Antibody mutations against a Rieske domain-containing protein

The target is a Rieske domain-containing protein from Chitinophagaceae: MDRKDFLKKACGSCAAIALGTFFTSSLLESCKTPALSMSKATPANGSISLPLADFANSDFKLVRVSNYNYDVAVIKQSSGNYIALLLMCTHAGQALTKAGNGYLCPLHGSRFSTTGEVVKGPATDPLEHLEIKIENQNLLVKLDPDYYS

The starting antibody Fv, with its heavy chain (HC) and light chain (LC) each numbered sequentially: VH: DVQLQESGPSLVKPSQTLSLTCSVTGDSVRKRYWSWIRKFPGNRLEYMGFVSHDGRTFYNPSLKSRISITRDTSKNQYYLDLNSVTTEDTATYYCANKGFEYWGQGTLVTVSA VL: DIVLTQSPATLSVTPGNSVSLSCRASQSLEWSIHWYQQKSHESPRLLIKYEDSLESGIPSRFSGSGSGTDFTLSINSVETEDFGMYFCQQDVETLRTFGGGTKLEIK

Folding the sequences together gives this model.
């Protein structure tokens, strides 16, 4: 079981969570990714919508987009502004994974900061920022139509 | 400073293949998505398709098996091939980047016997 | 395909007057609509992206508005360099489509 098996990635996070409440779980069976940082969204009219209330207690949301090749990260900055990042490595288009306080390309080892700046090559360009609009109580993020699967 | 330049024949006979080159400076063909767009007499614009940073393509369904978009990253160029042309393919052909911020100057291709 | 219908086909205006160009979509675009100007013998020029975001270097007399399926490009106090063709374009889907254009000409 490798990248397709989410269980191993979740256990990196579970080591910290499991400190308090790992009962009788054999190894990683009850280990789970902190669900608070991951959500699913389905595009409508070329956008995804996130309630602003999702950021009441968190400045970061990782979004899995249906029928789309890449995840989206949404960050509420201290200014109250939002940014949205396409989690696509700018070196070769590999999907990125959340790693520590940033993102990691598993193919060639590029690293990006939480706000998408290059920390380690071979990538040389920052992550793509997606257009954002706030309407009513929702944050709308424009998806690039070229990455639908 | 990104610049795009189309080149190729200005006259093509019916049933032949229309072949165009886009030369890119100021950015890398390997790193981006690149598009072809054409404008017919009468000012109708048609998106033809793209080639991606990893060589995948999308083609307008109206052009289906007639179109091929390819690239040569060592020359920093990408290409349009349109097979089996008719007079209805007479148009000005543009290359452009993904967001259409940068366009070539356009090349008129006339399909005529 | 998503169809964009621009009206009017031709708009005659005296420099100094203001005009509005219409683009109607066959389905909701939200804000995934963009506007281009094309003068004779030139390539298209991006004016406005995402409904109302003015591109760098474009004069502030240009503005965009609309919602859902109905969108407008406004030019306040038309100048002589503004005459030419104007196109709307959608990128809600991978297959981009353009409107048929509005020709802005001197009255």
């Amino acid at each position: 079981m490798d990248r397709k098996d989410f269980l191993k990635k979740a256990c990196g996070s579970c080591a910290a969570i499991a400190l308090g409440t790992f009962f009788t779980s054999s190894l990683l069976e009850s280990c789970k990714t902190p669900a608070l940082s991951m959500s699913k969204a389905t595009p409508a009219n070329g956008s995804i919508s996130l309630p602003l209330a999702d950021f009441a207690n968190s400045d970061f949301k990782l979004v899995r987009v249906s029928n789309y090749n890449y995840d989206v990260a949404v960050i509420k900055q201290s200014s109250g502004n939002y940014i949205a990042l396409l989690l696509m490595c700018t070196h070769a288009g590999q999907a990125l994974t959340k790693a520590g306080n940033g993102y990691l390309c598993p193919l060639h080892g590029s690293r990006f900061s939480t706000t998408g700046e290059v920390v380690k090559g071979p990538a040389t360009d920052p992550l793509e920022h997606l257009e954002i609009k706030i309407e009513n109580q929702n944050l709308l993020v424009k998806l690039d139509p070229d990455y639908y699967s | 400073d990104v610049q795009l330049q189309e080149s190729g024949p200005s006259l093509v006979k019916p049933s032949q293949t229309l072949s165009l080159t886009c030369s890119v400076t100021g950015d890398s063909v390997r790193k981006r998505y690149w598009s072809w767009i054409r404008k017919f007499p009468g000012n109708r614009l048609e998106y033809m398709g793209f080639v991606s940073h990893d060589g995948r393509t999308f083609y307008n369904p109206s052009l289906k098996s007639r179109i091929s978009i390819t690239r040569d990253t060592s020359k920093n160029q990408y290409y349009l091939d349109l097979n089996s042309v008719t007079t209805e393919d007479t148009a000005t052909y543009y290359c452009a980047n993904k967001g259409f911020e940068y366009w070539g100057q356009g090349t008129l291709v006339t399909v005529s016997a | 395909d998503i169809v964009l219908t621009q009206s009017p086909a031709t708009l005659s205006v005296t420099p100094g007057n203001s005009v509005s160009l219409s683009c109607r979509a066959s389905q909701s675009l939200e804000w995934s609509i963009h506007w281009y100007q094309q003068k004779s013998h030139e390539s298209p020029r991006l004016l406005i992206k995402y409904e109302d975001s003015l591109e760098s270097g474009i004069p502030s007399r240009f503005s965009g508005s609309g919602s859902g399926t109905d969108f407008t490009l406004s030019i306040n106090s038309v100048e002589t360099e503004d005459f030419g063709m104007y196109f709307c374009q959608q990128d809600v889907e991978t297959l981009r489509t353009f409107g048929g254009g509005t020709k802005l000409e001197i009255k």

All structures here are computed, and each mutation's effect is inferred from those predictions, not measured.

What does LC S28->G do to the starting design, our first reference? This CDR-L1 serine only grazes N45 in a target loop. Predicted binding is unchanged, and the reference stays. Glycine grazes N45 too, so the serine side chain probably contributes little.

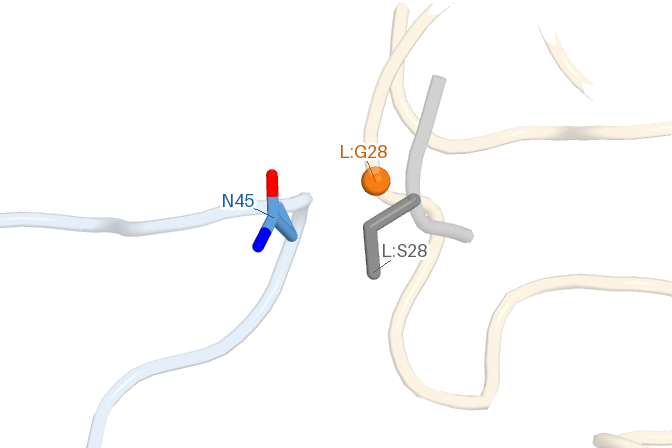
LC S28->G beside target N45, with the old side chain in gray, the new one in orange and the target in blue. Dashes in these pictures mark polar contacts in a single prediction; the text follows the consensus of the predictions, so the two can differ.

Does ring size matter in LC Y50->W? The tyrosine, in CDR-L2, lies against target E131 and K142. The mutant is predicted to bind about as well as the reference, which we keep. Tryptophan covers the same residues, suggesting that either ring serves. LC D91 loses its bonds to K142 while LC S32 gains a hydrogen bond to it, perhaps in compensation.

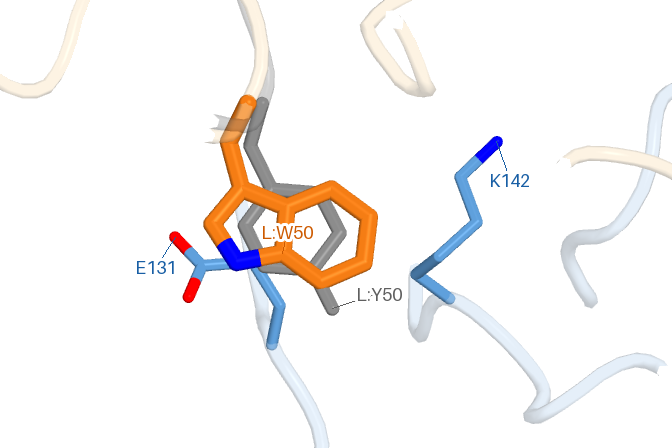
LC Y50->W with target E131 and K142.

What about LC T94->K, in CDR-L3? The threonine hydrogen-bonds to the backbone of target P145. Predicted binding is improved, and this mutant becomes the reference. Lysine rests against target D146 and hydrogen-bonds to the backbone of Y148, while LC R96 gains a salt bridge with target D144. A long, positive side chain plausibly suits this acidic loop, although the lysine forms no salt bridge itself.

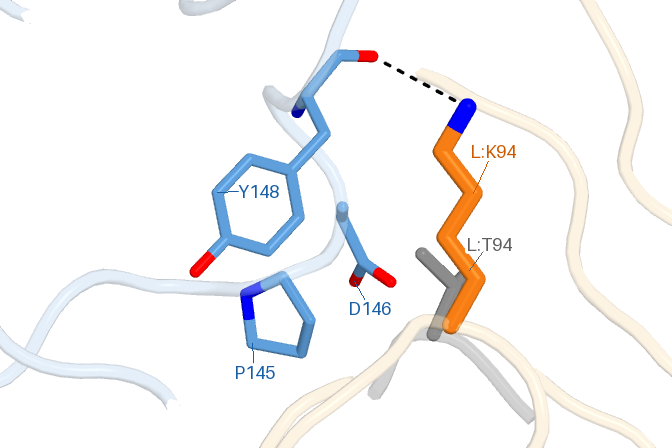
LC T94->K with target P145, D146 and Y148.

How does the nearby LC V92->F fare? The valine sits against target N45. The mutation is predicted to destabilize the complex, so valine stays. Phenylalanine still meets N45, but LC S32 and LC D91 lose contacts with target K142, and LC E51 loses its salt bridge with target K133. Despite new contacts elsewhere, the bulky ring may shift the light chain out of its fit.

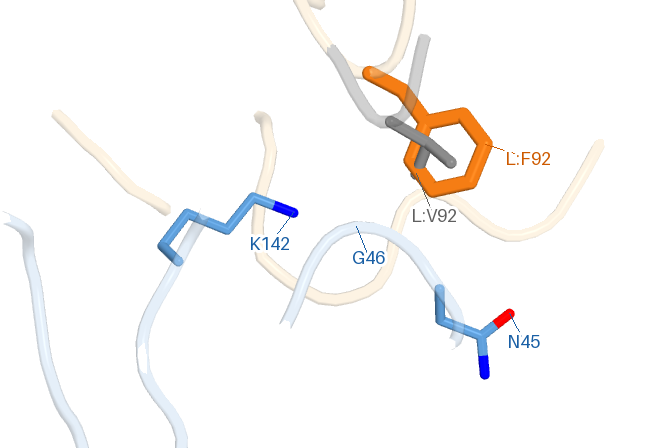
LC V92->F with target N45, G46 and K142.

What happens with HC K98->S? This CDR-H3 lysine lies against target D144 and forms salt bridges with D144 and D146. Predicted binding is reduced, and we keep the lysine. Serine hydrogen-bonds to both aspartates, but a neutral hydroxyl is probably a poor substitute for a positive charge between acids.

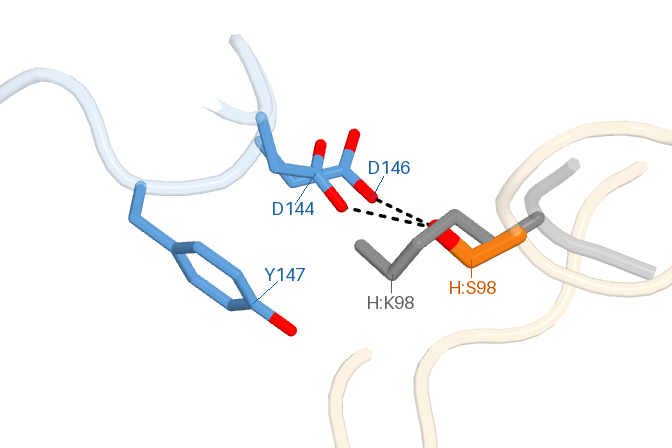
HC K98->S with target D144, D146 and Y147.

How does the interface respond to LC S32->D? The serine, in CDR-L1, nestles against K142 on a target strand. Predicted binding is sharply reduced, and the mutation is dropped. Aspartate does form a salt bridge with K142, but LC D91 loses its own, and LC R96 loses its bridge to target D144. The new acid may compete for a lysine that already has a partner, in a space better suited to serine.

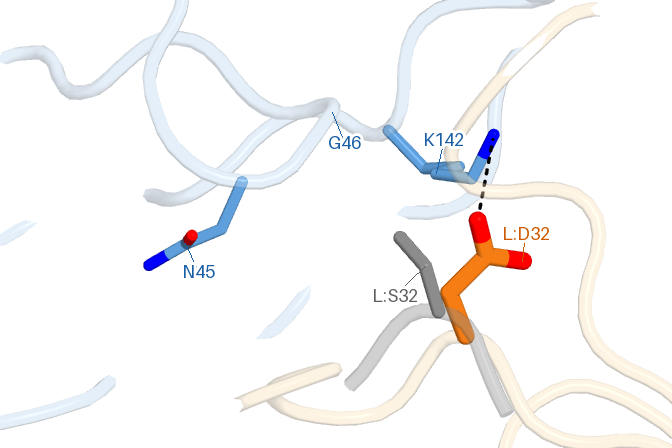
LC S32->D with target N45, G46 and K142.

And if that same serine against K142 undergoes LC S32->H? This mutant is predicted to destabilize the complex greatly, so the reference stands. Histidine hydrogen-bonds to target K142 and the backbones of N45 and G46, yet LC D91 loses its backbone hydrogen bond to K142 and LC E51 its salt bridge with target K133. Both replacements are larger than serine and disturb their neighbors, which suggests that room is limited here.

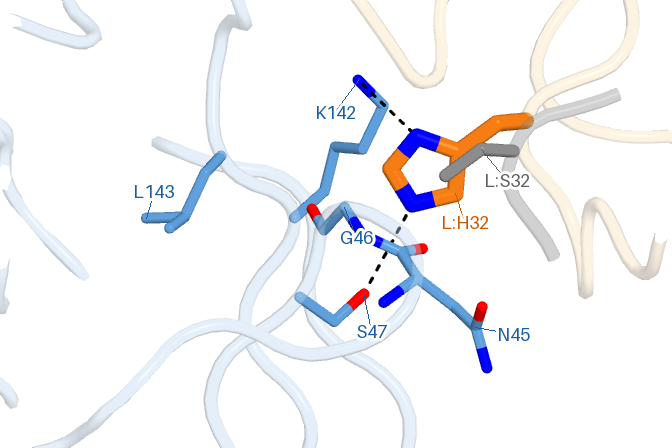
LC S32->H with target N45, G46, S47, K142 and L143.

What follows from removing a charge with LC D52->N? In the reference, this CDR-L2 aspartate only brushes target K133. Predicted binding is essentially the same, and aspartate remains. Asparagine has no lasting contact with the target, so there was probably little to lose in this setting.

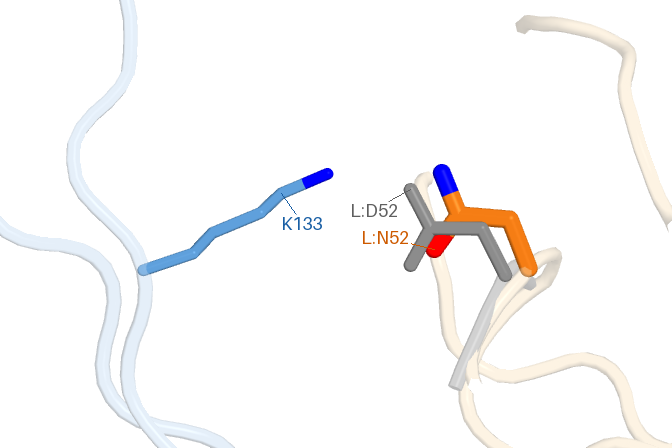
LC D52->N with target K133.

What about another aspartate, with LC D91->S? This CDR-L3 residue holds target K142 through a salt bridge and a backbone hydrogen bond. Here predicted binding is reduced, and the mutant is set aside. Serine loses both bonds and merely skims target P145, while LC W31 loses a hydrogen bond to target S47. The missing charge is a likely cause, though LC Y50->W displaced the same K142 bonds at no evident cost.

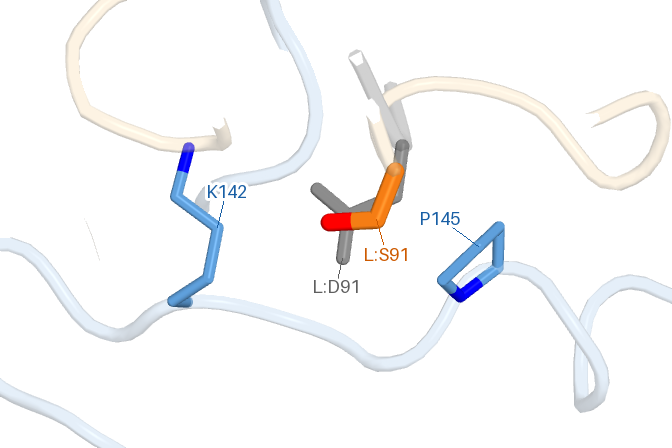
LC D91->S with target K142 and P145.

What does a smaller ring do in LC W31->F? The CDR-L1 tryptophan hydrogen-bonds to target S47 and spreads across E131, I132, K133, L140, V141 and K142. The mutation is predicted to stabilize the complex, giving a new reference that also carries LC K94. Phenylalanine keeps to E131, K133, L140 and K142. LC S28 now packs against target N45 and LC S32 hydrogen-bonds to K142, while the salt bridges from LC E51 to K133 and LC R96 to D144 disappear. The smaller ring may let the loop settle against the strands, but the contacts alone do not explain the gain.

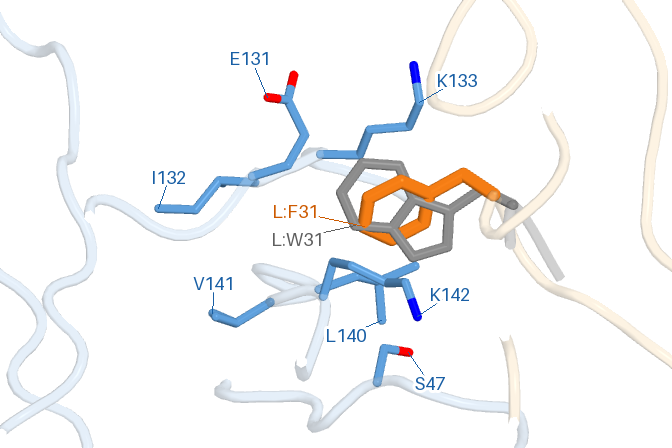
LC W31->F with target S47, E131, I132, K133, L140, V141 and K142.

How does HC H53->F compare? The histidine, in CDR-H2, rests on G93 in a target loop. Predicted binding holds steady, and histidine is retained. Phenylalanine extends the contact to target M88 and A92, and HC Y33 gains a hydrogen bond to target Y147, but HC K98 stops packing against target D144. These shifts may cancel out.

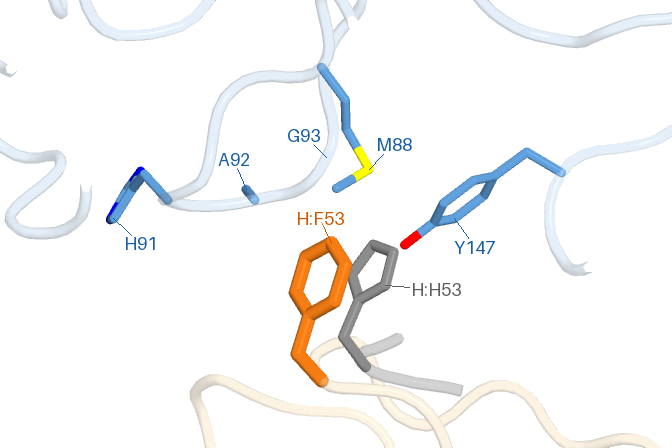
HC H53->F with target M88, H91, A92, G93 and Y147.

Does the kind of positive side chain matter in HC K31->R? In the current reference, this CDR-H1 lysine makes only glancing contact with target T124 and D125. The prediction shows no real change in binding, so lysine stays. Arginine hydrogen-bonds to the backbone of target H91, a bond that seems to add little.

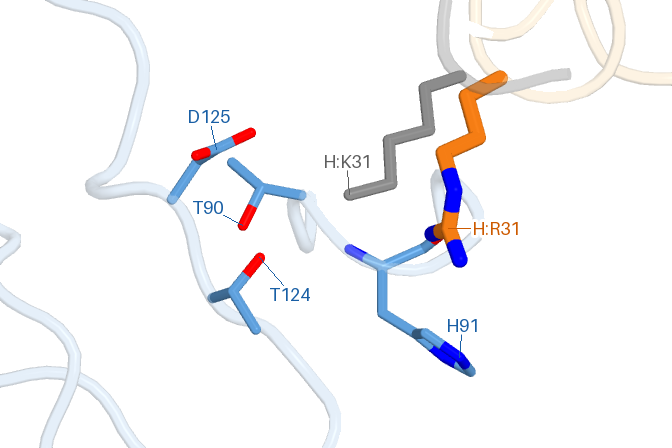
HC K31->R with target T90, H91, T124 and D125.

What would you expect from LC Y50->E? The tyrosine still covers target E131 and K142. This mutation is predicted to destabilize the complex and is not carried forward. Glutamate forms a salt bridge with K142, but it also places a negative charge against E131, and LC D91 loses its backbone hydrogen bond to K142. Since tryptophan was tolerated, the site seems to prefer a broad, neutral ring.

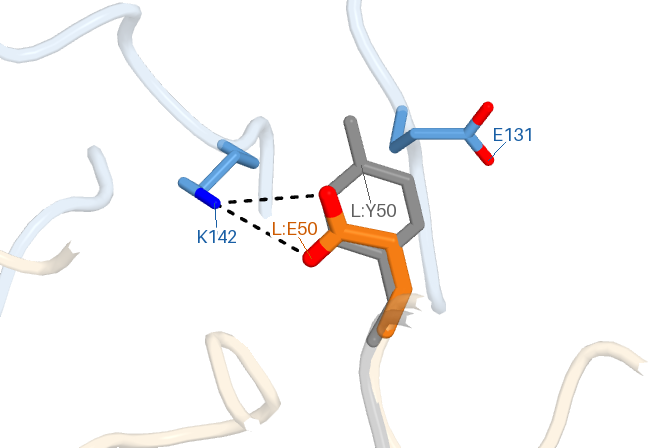
LC Y50->E with target E131 and K142.

Where does LC E93->Q leave us? This CDR-L3 glutamate hardly reaches target P145. Predicted binding is unchanged, as is the reference. Glutamine is just as distant a neighbor, so the charge appears to matter little.

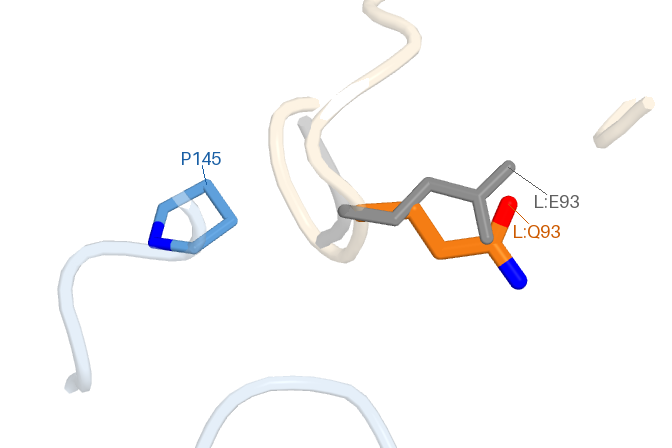
LC E93->Q with target P145.

What is the effect of HC R32->K? The CDR-H1 arginine forms a salt bridge with target D125. Binding is predicted to stay about level, and arginine is kept. Lysine makes no persistent contact with the target, which suggests that this bridge bears little of the load.

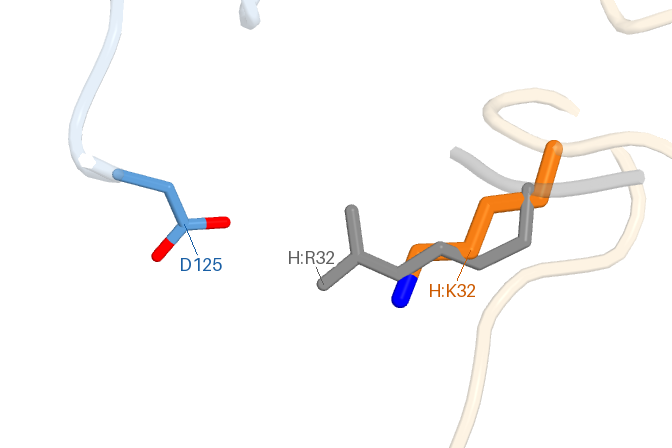
HC R32->K with target D125.

The best design overall combines LC T94->K and LC W31->F. Its modelled interface is confident, and its predicted binding is greatly improved over the start.

Its sequence is: VH: DVQLQESGPSLVKPSQTLSLTCSVTGDSVRKRYWSWIRKFPGNRLEYMGFVSHDGRTFYNPSLKSRISITRDTSKNQYYLDLNSVTTEDTATYYCANKGFEYWGQGTLVTVSA VL: DIVLTQSPATLSVTPGNSVSLSCRASQSLEFSIHWYQQKSHESPRLLIKYEDSLESGIPSRFSGSGSGTDFTLSINSVETEDFGMYFCQQDVEKLRTFGGGTKLEIK

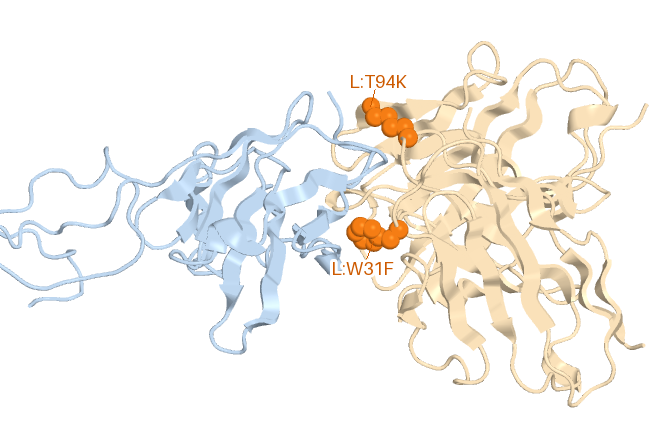
The final complex, with the target in pale blue, the binder in pale orange and the side chains that differ from the start as orange spheres.

So what does this target want from a binder? At its acidic loop, around D144 and D146, the predictions favor positive side chains. HC K98 bridges both aspartates and lysine at LC 94 rests against D146. LC R96 also pairs with D146, and the rings of HC Y33 and HC F50 pack against this loop, though those residues were never varied.

Around target K142 and the neighboring strands, the predictions favor a close fit: phenylalanine over tryptophan at LC 31, a small serine at LC 32, an aromatic ring at LC 50 and aspartate at LC 91 as the lysine's partner. Beside target N45, they prefer a compact valine at LC 92. The substitutions tried at LC 28, 52 and 93 and HC 31, 32 and 53 make little predicted difference, although LC D52 does pair with target K133 in the final model.

The predictions argue against neutralizing HC K98 or LC D91, adding bulk at LC 32 or 92, and offering K142 another acid from LC 32 or 50. They give no reliable reward for an extra salt bridge or hydrogen bond, so each is best weighed against what its neighbors lose.